Target: Virion protein 6 from Enterococcus phage phiEF24C.

Target sequence: MNYPKREKVVEVSLASGTYSVFPRRLGVTTNDAMSIVNGAMKGAELPMIPVHKLADRDSELTYVNAFQIQTATENIVDVPERITSLYTKPEDETPEDEEVRLGTINNYFSLR

Starting antibody Fv, with heavy (HC) and light (LC) chains each numbered sequentially: VH: QVQLQESGPGLVKPSETLSLTCTVSGFSLNDGSFHWVRQAPGKGLEWLGVIIFPRYTYYNTPFTSRLTISVDTSKNQFSLKLSSVTAADTAVYYCARVYEEDGLHWGQGTLVTVSS VL: EIVLTQSPDFQSVTPKEKVTITCRASQSVGSYLHWYQQKPDQSPKLLIKHASTLASGIPSRFSGSGSGTDFTLTINSLEAEDAATYYCQQEYKLPYTFGQGTKLEIK

Folding the sequences together gives this model.
Amino acid sequence: MNYPKREKVVEVSLASGTYSVFPRRLGVTTNDAMSIVNGAMKGAELPMIPVHKLADRDSELTYVNAFQIQTATENIVDVPERITSLYTKPEDETPEDEEVRLGTINNYFSLR
Amino acid sequence: QVQLQESGPGLVKPSETLSLTCTVSGFSLNDGSFHWVRQAPGKGLEWLGVIIFPRYTYYNTPFTSRLTISVDTSKNQFSLKLSSVTAADTAVYYCARVYEEDGLHWGQGTLVTVSS
Amino acid sequence: EIVLTQSPDFQSVTPKEKVTITCRASQSVGSYLHWYQQKPDQSPKLLIKHASTLASGIPSRFSGSGSGTDFTLTINSLEAEDAATYYCQQEYKLPYTFGQGTKLEIK
């Protein structure tokens, strides 16, 4: 099974820092995610946009007020090494250990 | 194993509100986007709208005044309400999910008939 | 709104023949076009994703091609169980839209 080593994000910049929206986790294309963010920044309905504090799906999820976003840009980020290192099956892996390893990957990508 | 299951009344009177629930199994409502699609008897597929947890919604233009999609995370469910229904709203209603592999993954559908 | 127009609306086909169904978008959707198969009294099933990638469990006789505005679904040696209605759907831009459908029947 081929898992991604990089993925597209929408980076949003606020005075407090830069945060990441993961479109695939939200079930939309990057183009739709950009449209959602841009619409909110322009005074559409006031949405709270779910963002991660780091370019890592396991980093803290928080919600930002779209009116406070200064810029939104598309970017490609690396999947964290703690996840990509699990892509290689260990030689003496038991079925129980395989379930844990694959489960960890699947939880990161929300593929339960 | 069924991951999306529609439920609700099969018969609704004209001018009333059609209310359906989709029960989600095997994944969280904050993983992916959740959609409603309908199909009138003998007709094609019509996309109604989407909810992205917790409250972002987008409704197809003809339904913006009548459609509400919402979530109940305690029950792992999302719901559709369509107000002021007419016979034109008679259809099979499908819930569906989009996630990492893209494309709609459909529930079984439920027929709703609008009739006196 | 992006309009998807399928051709043909209906086709009656002899088993083992090749079938081609087209979908044309009113504006570019890149590769964000999916194909669904719907058998009578069943929900739609994802067949092809992103124009050309087979969904899990779909037989290799199905293939998809195209990008931008012109897309093709091909069935290379039609089987009896392939009698169904086929829909294209764009996931490029909200609101999502479907083609009007192509019904295939077996002669």

All structures and binding outcomes here are predicted by a model rather than measured.

## Round 1: HC 102

The mutation is D to R at position 102, in CDR-H3. The model cannot place the starting design reliably, so HC D102 has no contacts to assign. The predicted effect is positive, and this design becomes the reference. HC R102 rests against target L111, probably using the hydrocarbon stretch of its longer side chain.

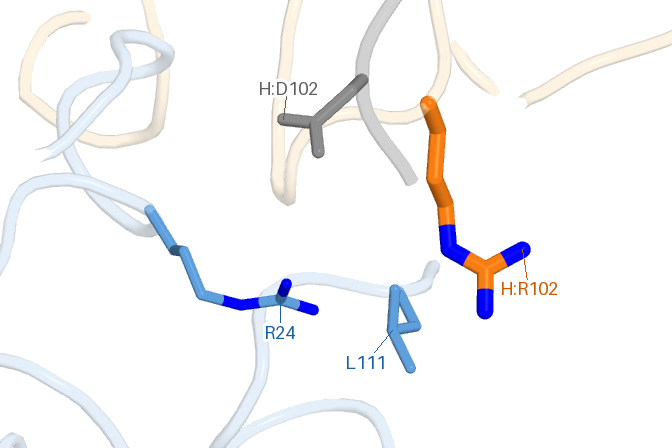
D to R at HC position 102, with the old side chain gray, the new one orange, and target R24 and L111 blue. Only one of the repeated predictions is pictured each time, with dashes for its possible hydrogen bonds; some don't hold up in repeat predictions, and the text doesn't count them.

## Round 2: HC 52

I to V at position 52 shortens a CDR-H2 residue that touches target L26 and V28. The modelled interaction gets much weaker, and the reference stands. No dependable pose remains, suggesting that this hydrophobic patch needs isoleucine's reach.

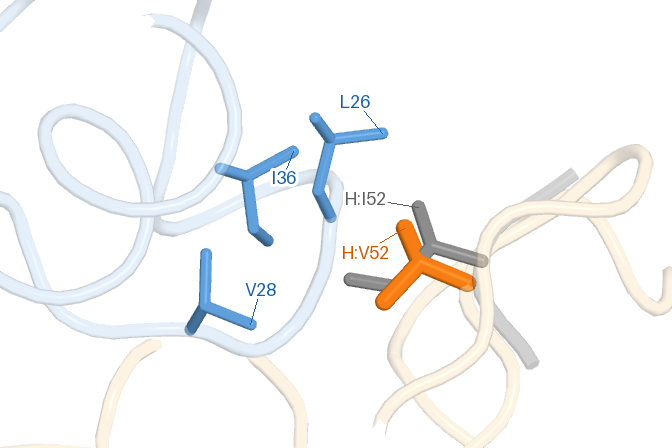
I to V at HC position 52, with target L26, V28 and I36.

## Round 3: HC 99

Y to H at position 99 replaces a CDR-H3 ring lying against target S110 and L111. By the model, the variant is far less likely to bind, so tyrosine stays. The placement becomes uncertain; histidine may be too small and polar to cover the leucine.

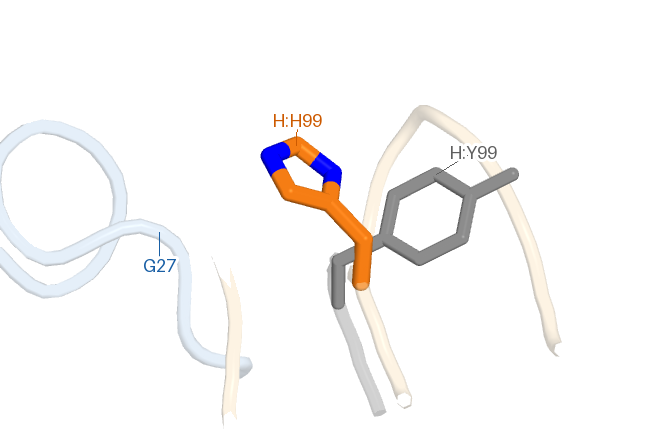
Y to H at HC position 99, with target G27 and the old binder overlaid on the new pose.

## Round 4: HC 100

The mutation is E to L at position 100, in CDR-H3. The glutamate forms salt bridges with target R24 and R57, shares a backbone hydrogen bond with R24, and touches R24, F109 and L111. The predicted effect is strongly negative, and the mutation is dropped. The model finds no settled complex, plausibly because leucine offers the arginines no polar partner.

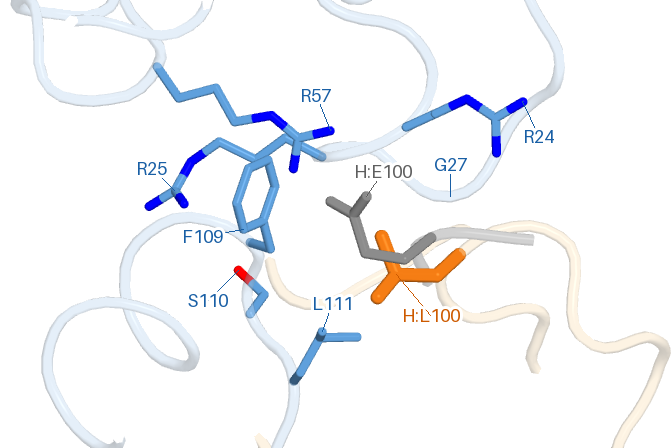
E to L at HC position 100, with target R24, R57, F109 and L111.

## Round 5: LC 95

P to L at position 95 alters a CDR-L3 residue with no consistent target contact. The modelled interaction gets much stronger, making this the reference. LC L95 has no consistent contact either, but HC F53 now meets target L26, P50 and L61, while HC I52 leaves target L26. The effect looks indirect: removing proline may let CDR-L3 and the neighbouring HC loops settle differently.

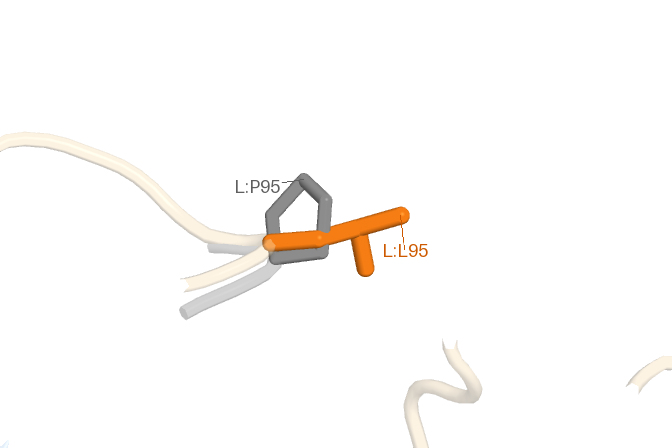
P to L at LC position 95, with no target residue near enough to draw.

## Round 6: HC 56

Y to F at position 56 removes a hydroxyl from CDR-H2. The tyrosine touches target I36, E45 and L46 and hydrogen bonds to the backbone of L46 and M48. The predicted effect is negative, so the reference holds. HC F56 keeps only target I36 and E45, and nearby contacts rearrange. The hydroxyl probably fastens this loop to the target backbone.

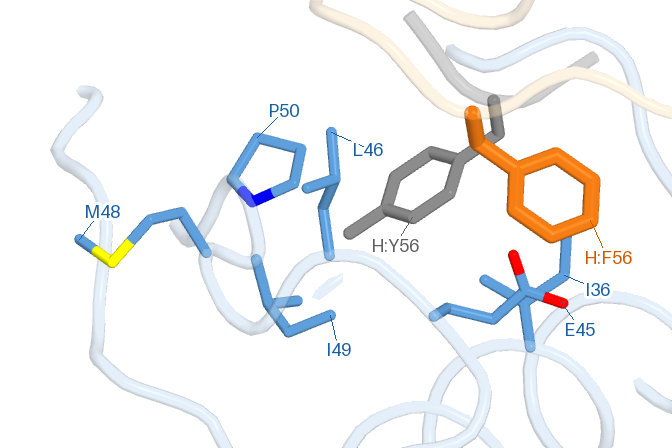
Y to F at HC position 56, with target I36, E45, L46 and M48.

## Round 7: HC 53

F to V at position 53 replaces the CDR-H2 ring that sits against target L26, P50 and L61. The model makes binding far less likely, and phenylalanine is retained. No reliable pose emerges, presumably because valine cannot span this hydrophobic surface.

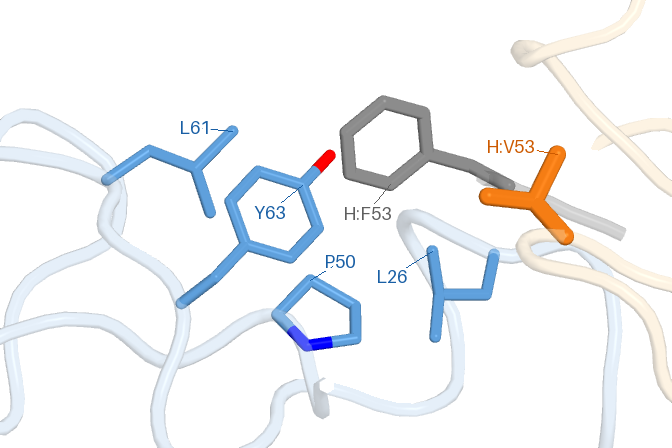
F to V at HC position 53, with target L26, P50, L61 and Y63.

## Round 8: HC 101

E to Y at position 101 changes a CDR-H3 residue that leans on target R24. The modelled interaction gets much weaker, and glutamate stays. HC Y101 reaches target P23, R24, V28 and T29, but HC D31 trades its salt bridge with target R25 for one with R57, and HC S33 loses its backbone bond to target L26. The bulky ring may gain its contacts by displacing CDR-H1.

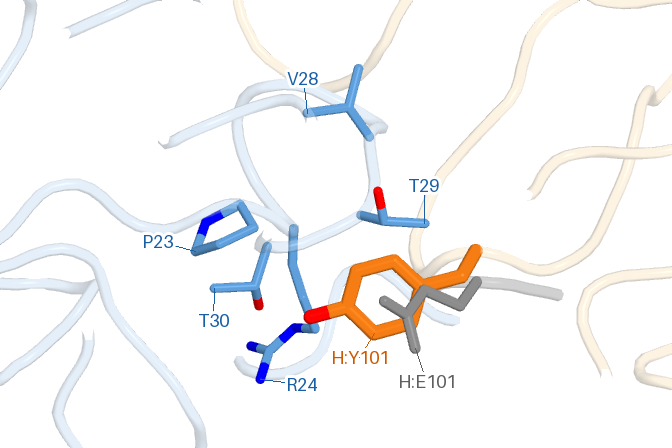
E to Y at HC position 101, with target P23, R24, V28 and T29.

## Round 9: HC 33

The mutation is S to V at position 33, in CDR-H1. The serine lies against target G27 and hydrogen bonds with the backbone of L26 and G27. The predicted effect is strongly negative, leaving the reference unchanged. The complex is no longer well defined; valine lacks the hydroxyl and may crowd this close approach.

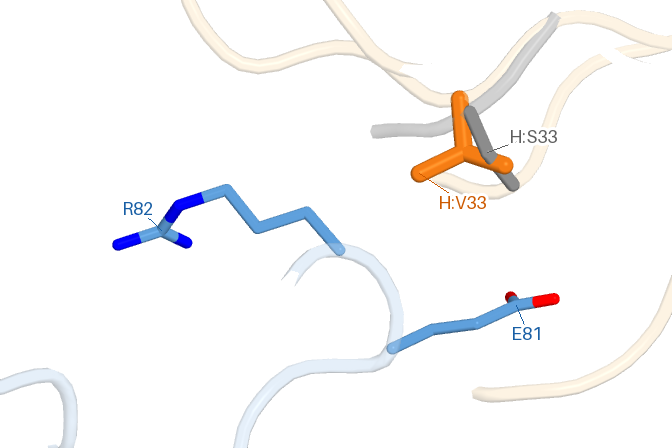
S to V at HC position 33, with target E81 and R82 and the old binder overlaid on the new pose.

## Round 10: HC 100

E to Y at position 100 replaces the glutamate paired with target R24 and R57. By the model, this design is less likely to bind, and it is set aside. HC Y100 touches target P4, R24, F109 and L111 and still hydrogen bonds to R24, but the salt bridges are gone. These contacts seem to compensate only partly for the missing charge.

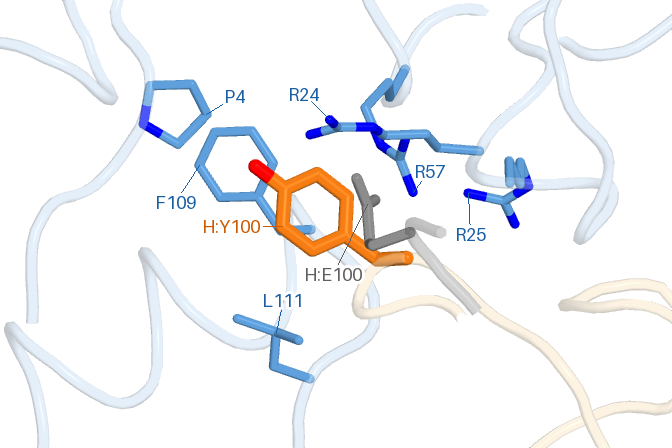
E to Y at HC position 100, with target P4, R24, R57, F109 and L111.

## Round 11: HC 98

V to L at position 98 lengthens a CDR-H3 residue touching target G27. The modelled interaction gets slightly stronger, and the mutation joins the reference. HC L98 keeps that contact, and HC E100 now touches target L111. A small adjustment of the loop may explain the gain.

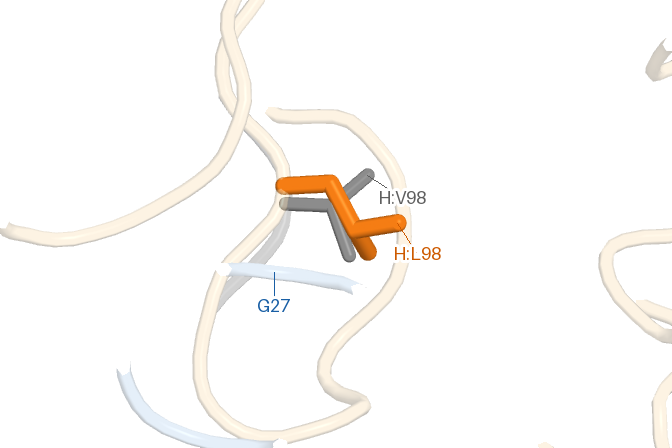
V to L at HC position 98, with target G27.

## Round 12: HC 27

F to D at position 27 puts a charge in CDR-H1, where the ring only grazes target R112. The predicted effect is strongly negative, so phenylalanine remains. HC D27 also just brushes R112, while HC D31 loses its salt bridge to target R25 and HC S33 its backbone bond to target L26. The ring probably supports the loop's shape from within.

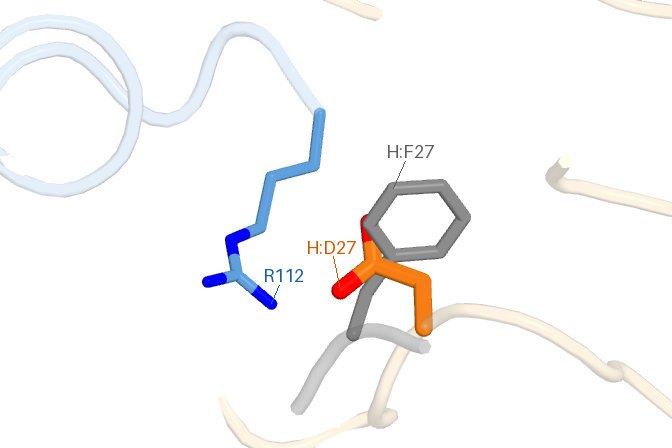
F to D at HC position 27, with target R112.

## Round 13: HC 100

E to D at position 100 shortens the acid that pairs with target R24 and R57 and touches L111. The modelled interaction gets weaker, and the reference stands. HC D100 keeps the salt bridges but loses target L111, and HC E101 loses its salt bridge to target R24. Length appears to matter alongside charge.

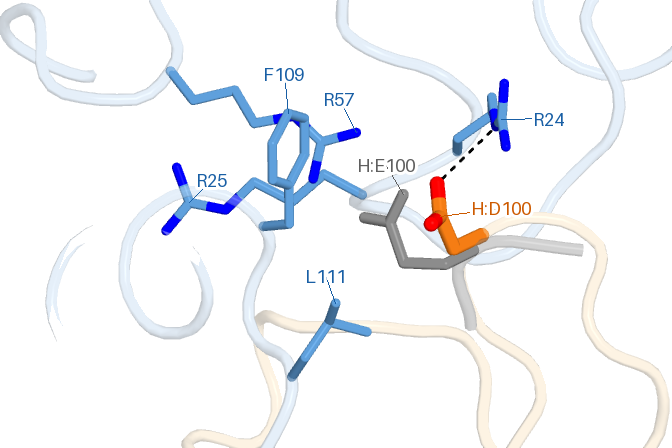
E to D at HC position 100, with target R24, R57 and L111.

## Round 14: HC 100

E to G at position 100 removes the side chain that meets target R24, R57 and L111. Binding is far less likely by the model, and glutamate is kept. HC G100 retains only the bond between its backbone and that of target R24. Like leucine, glycine offers no polar side chain, which may be why both cost more than tyrosine or aspartate.

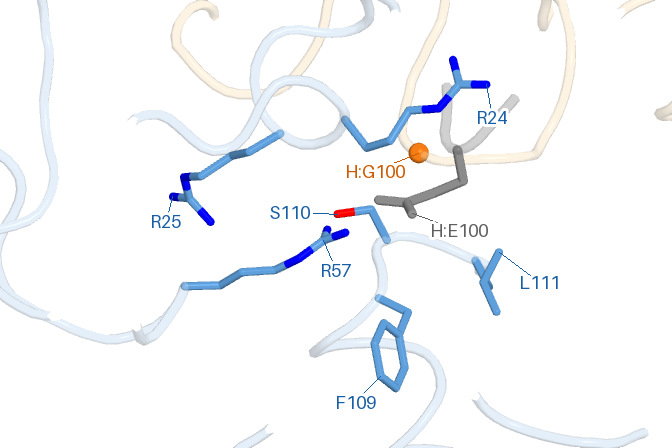
E to G at HC position 100, with target R24, R57 and L111.

## Round 15: HC 54

P to A at position 54 changes a CDR-H2 residue resting on target M48 and P50. The predicted effect is roughly neutral, and the reference keeps proline. HC A54 makes no consistent target contact, while HC I52 regains target L26 among other shifts. The proline's contacts seem dispensable, or are offset elsewhere.

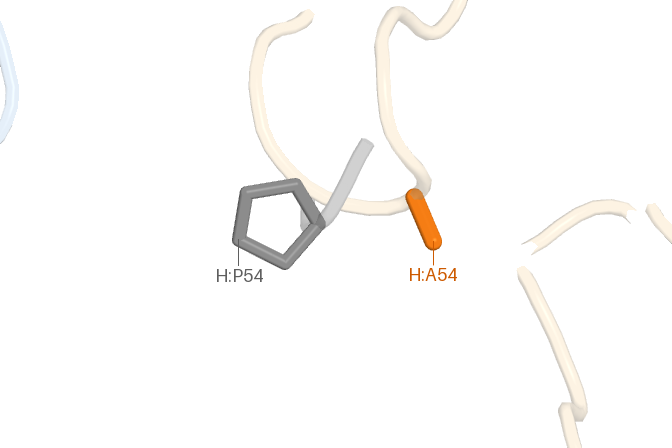
P to A at HC position 54, with the old binder overlaid on the new pose and no target residue near enough to draw.

## Round 16: LC 93

K to S at position 93 replaces a CDR-L3 lysine in marginal contact with target D32. The modelled interaction gets much weaker, so lysine stays. The model cannot place this variant reliably. Lost charge attraction may contribute, but so faint a contact does not explain the result.

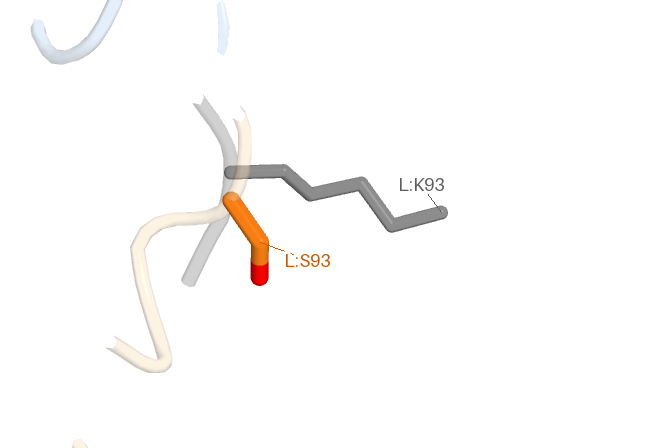
K to S at LC position 93, with the old binder overlaid on the new pose and no target residue within drawing range.

## Round 17: HC 52

I to W at position 52 enlarges the CDR-H2 residue touching target V28. The predicted effect is strongly negative, and the reference holds. No trustworthy pose remains. Together with the valine result, this suggests a space closely fitted to isoleucine.

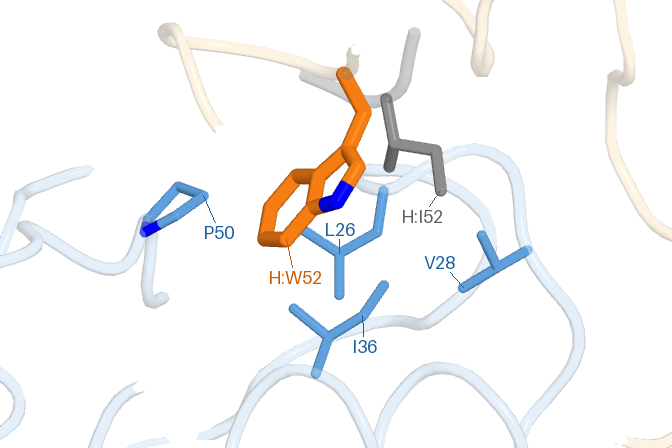
I to W at HC position 52, with target L26, V28, I36 and P50.

## Final design

The best design carries D to R at HC position 102, P to L at LC position 95 and V to L at HC position 98. By the model, it is far more likely to bind than the start, and its interface is predicted with confidence.

Final sequences: VH: QVQLQESGPGLVKPSETLSLTCTVSGFSLNDGSFHWVRQAPGKGLEWLGVIIFPRYTYYNTPFTSRLTISVDTSKNQFSLKLSSVTAADTAVYYCARLYEERGLHWGQGTLVTVSS VL: EIVLTQSPDFQSVTPKEKVTITCRASQSVGSYLHWYQQKPDQSPKLLIKHASTLASGIPSRFSGSGSGTDFTLTINSLEAEDAATYYCQQEYKLLYTFGQGTKLEIK

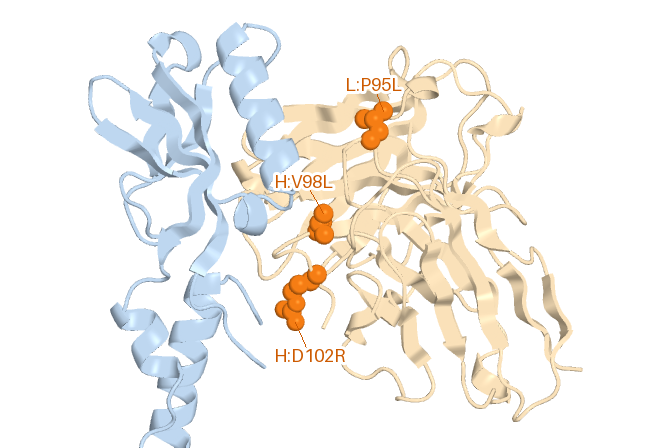
The whole final complex, with the target pale blue, the binder pale orange and the mutated side chains as orange spheres.

The predictions favor an interface carried mainly by the HC. In CDR-H3, they favor glutamate at HC 100 and 101 facing target R24, with HC E100 also reaching target R57. HC Y99 and R102 cover target L111, and leucine is slightly preferred at HC 98. In CDR-H1, small, polar HC S33 follows the target backbone at L26 and G27, while HC D31 pairs with target R25. In CDR-H2, the model prefers isoleucine at HC 52 against target V28, an aromatic ring at HC 53 over target L26, P50 and L61, and a tyrosine hydroxyl at HC 56 for the target backbone.

Positions with little direct contact also matter, with HC F27, LC K93 and LC L95 all favored. The predictions argue against resizing HC I52, shrinking HC F53, shortening or neutralizing HC E100, and trading the CDR-H3 acids for bulky rings, even when those rings touch more of the target.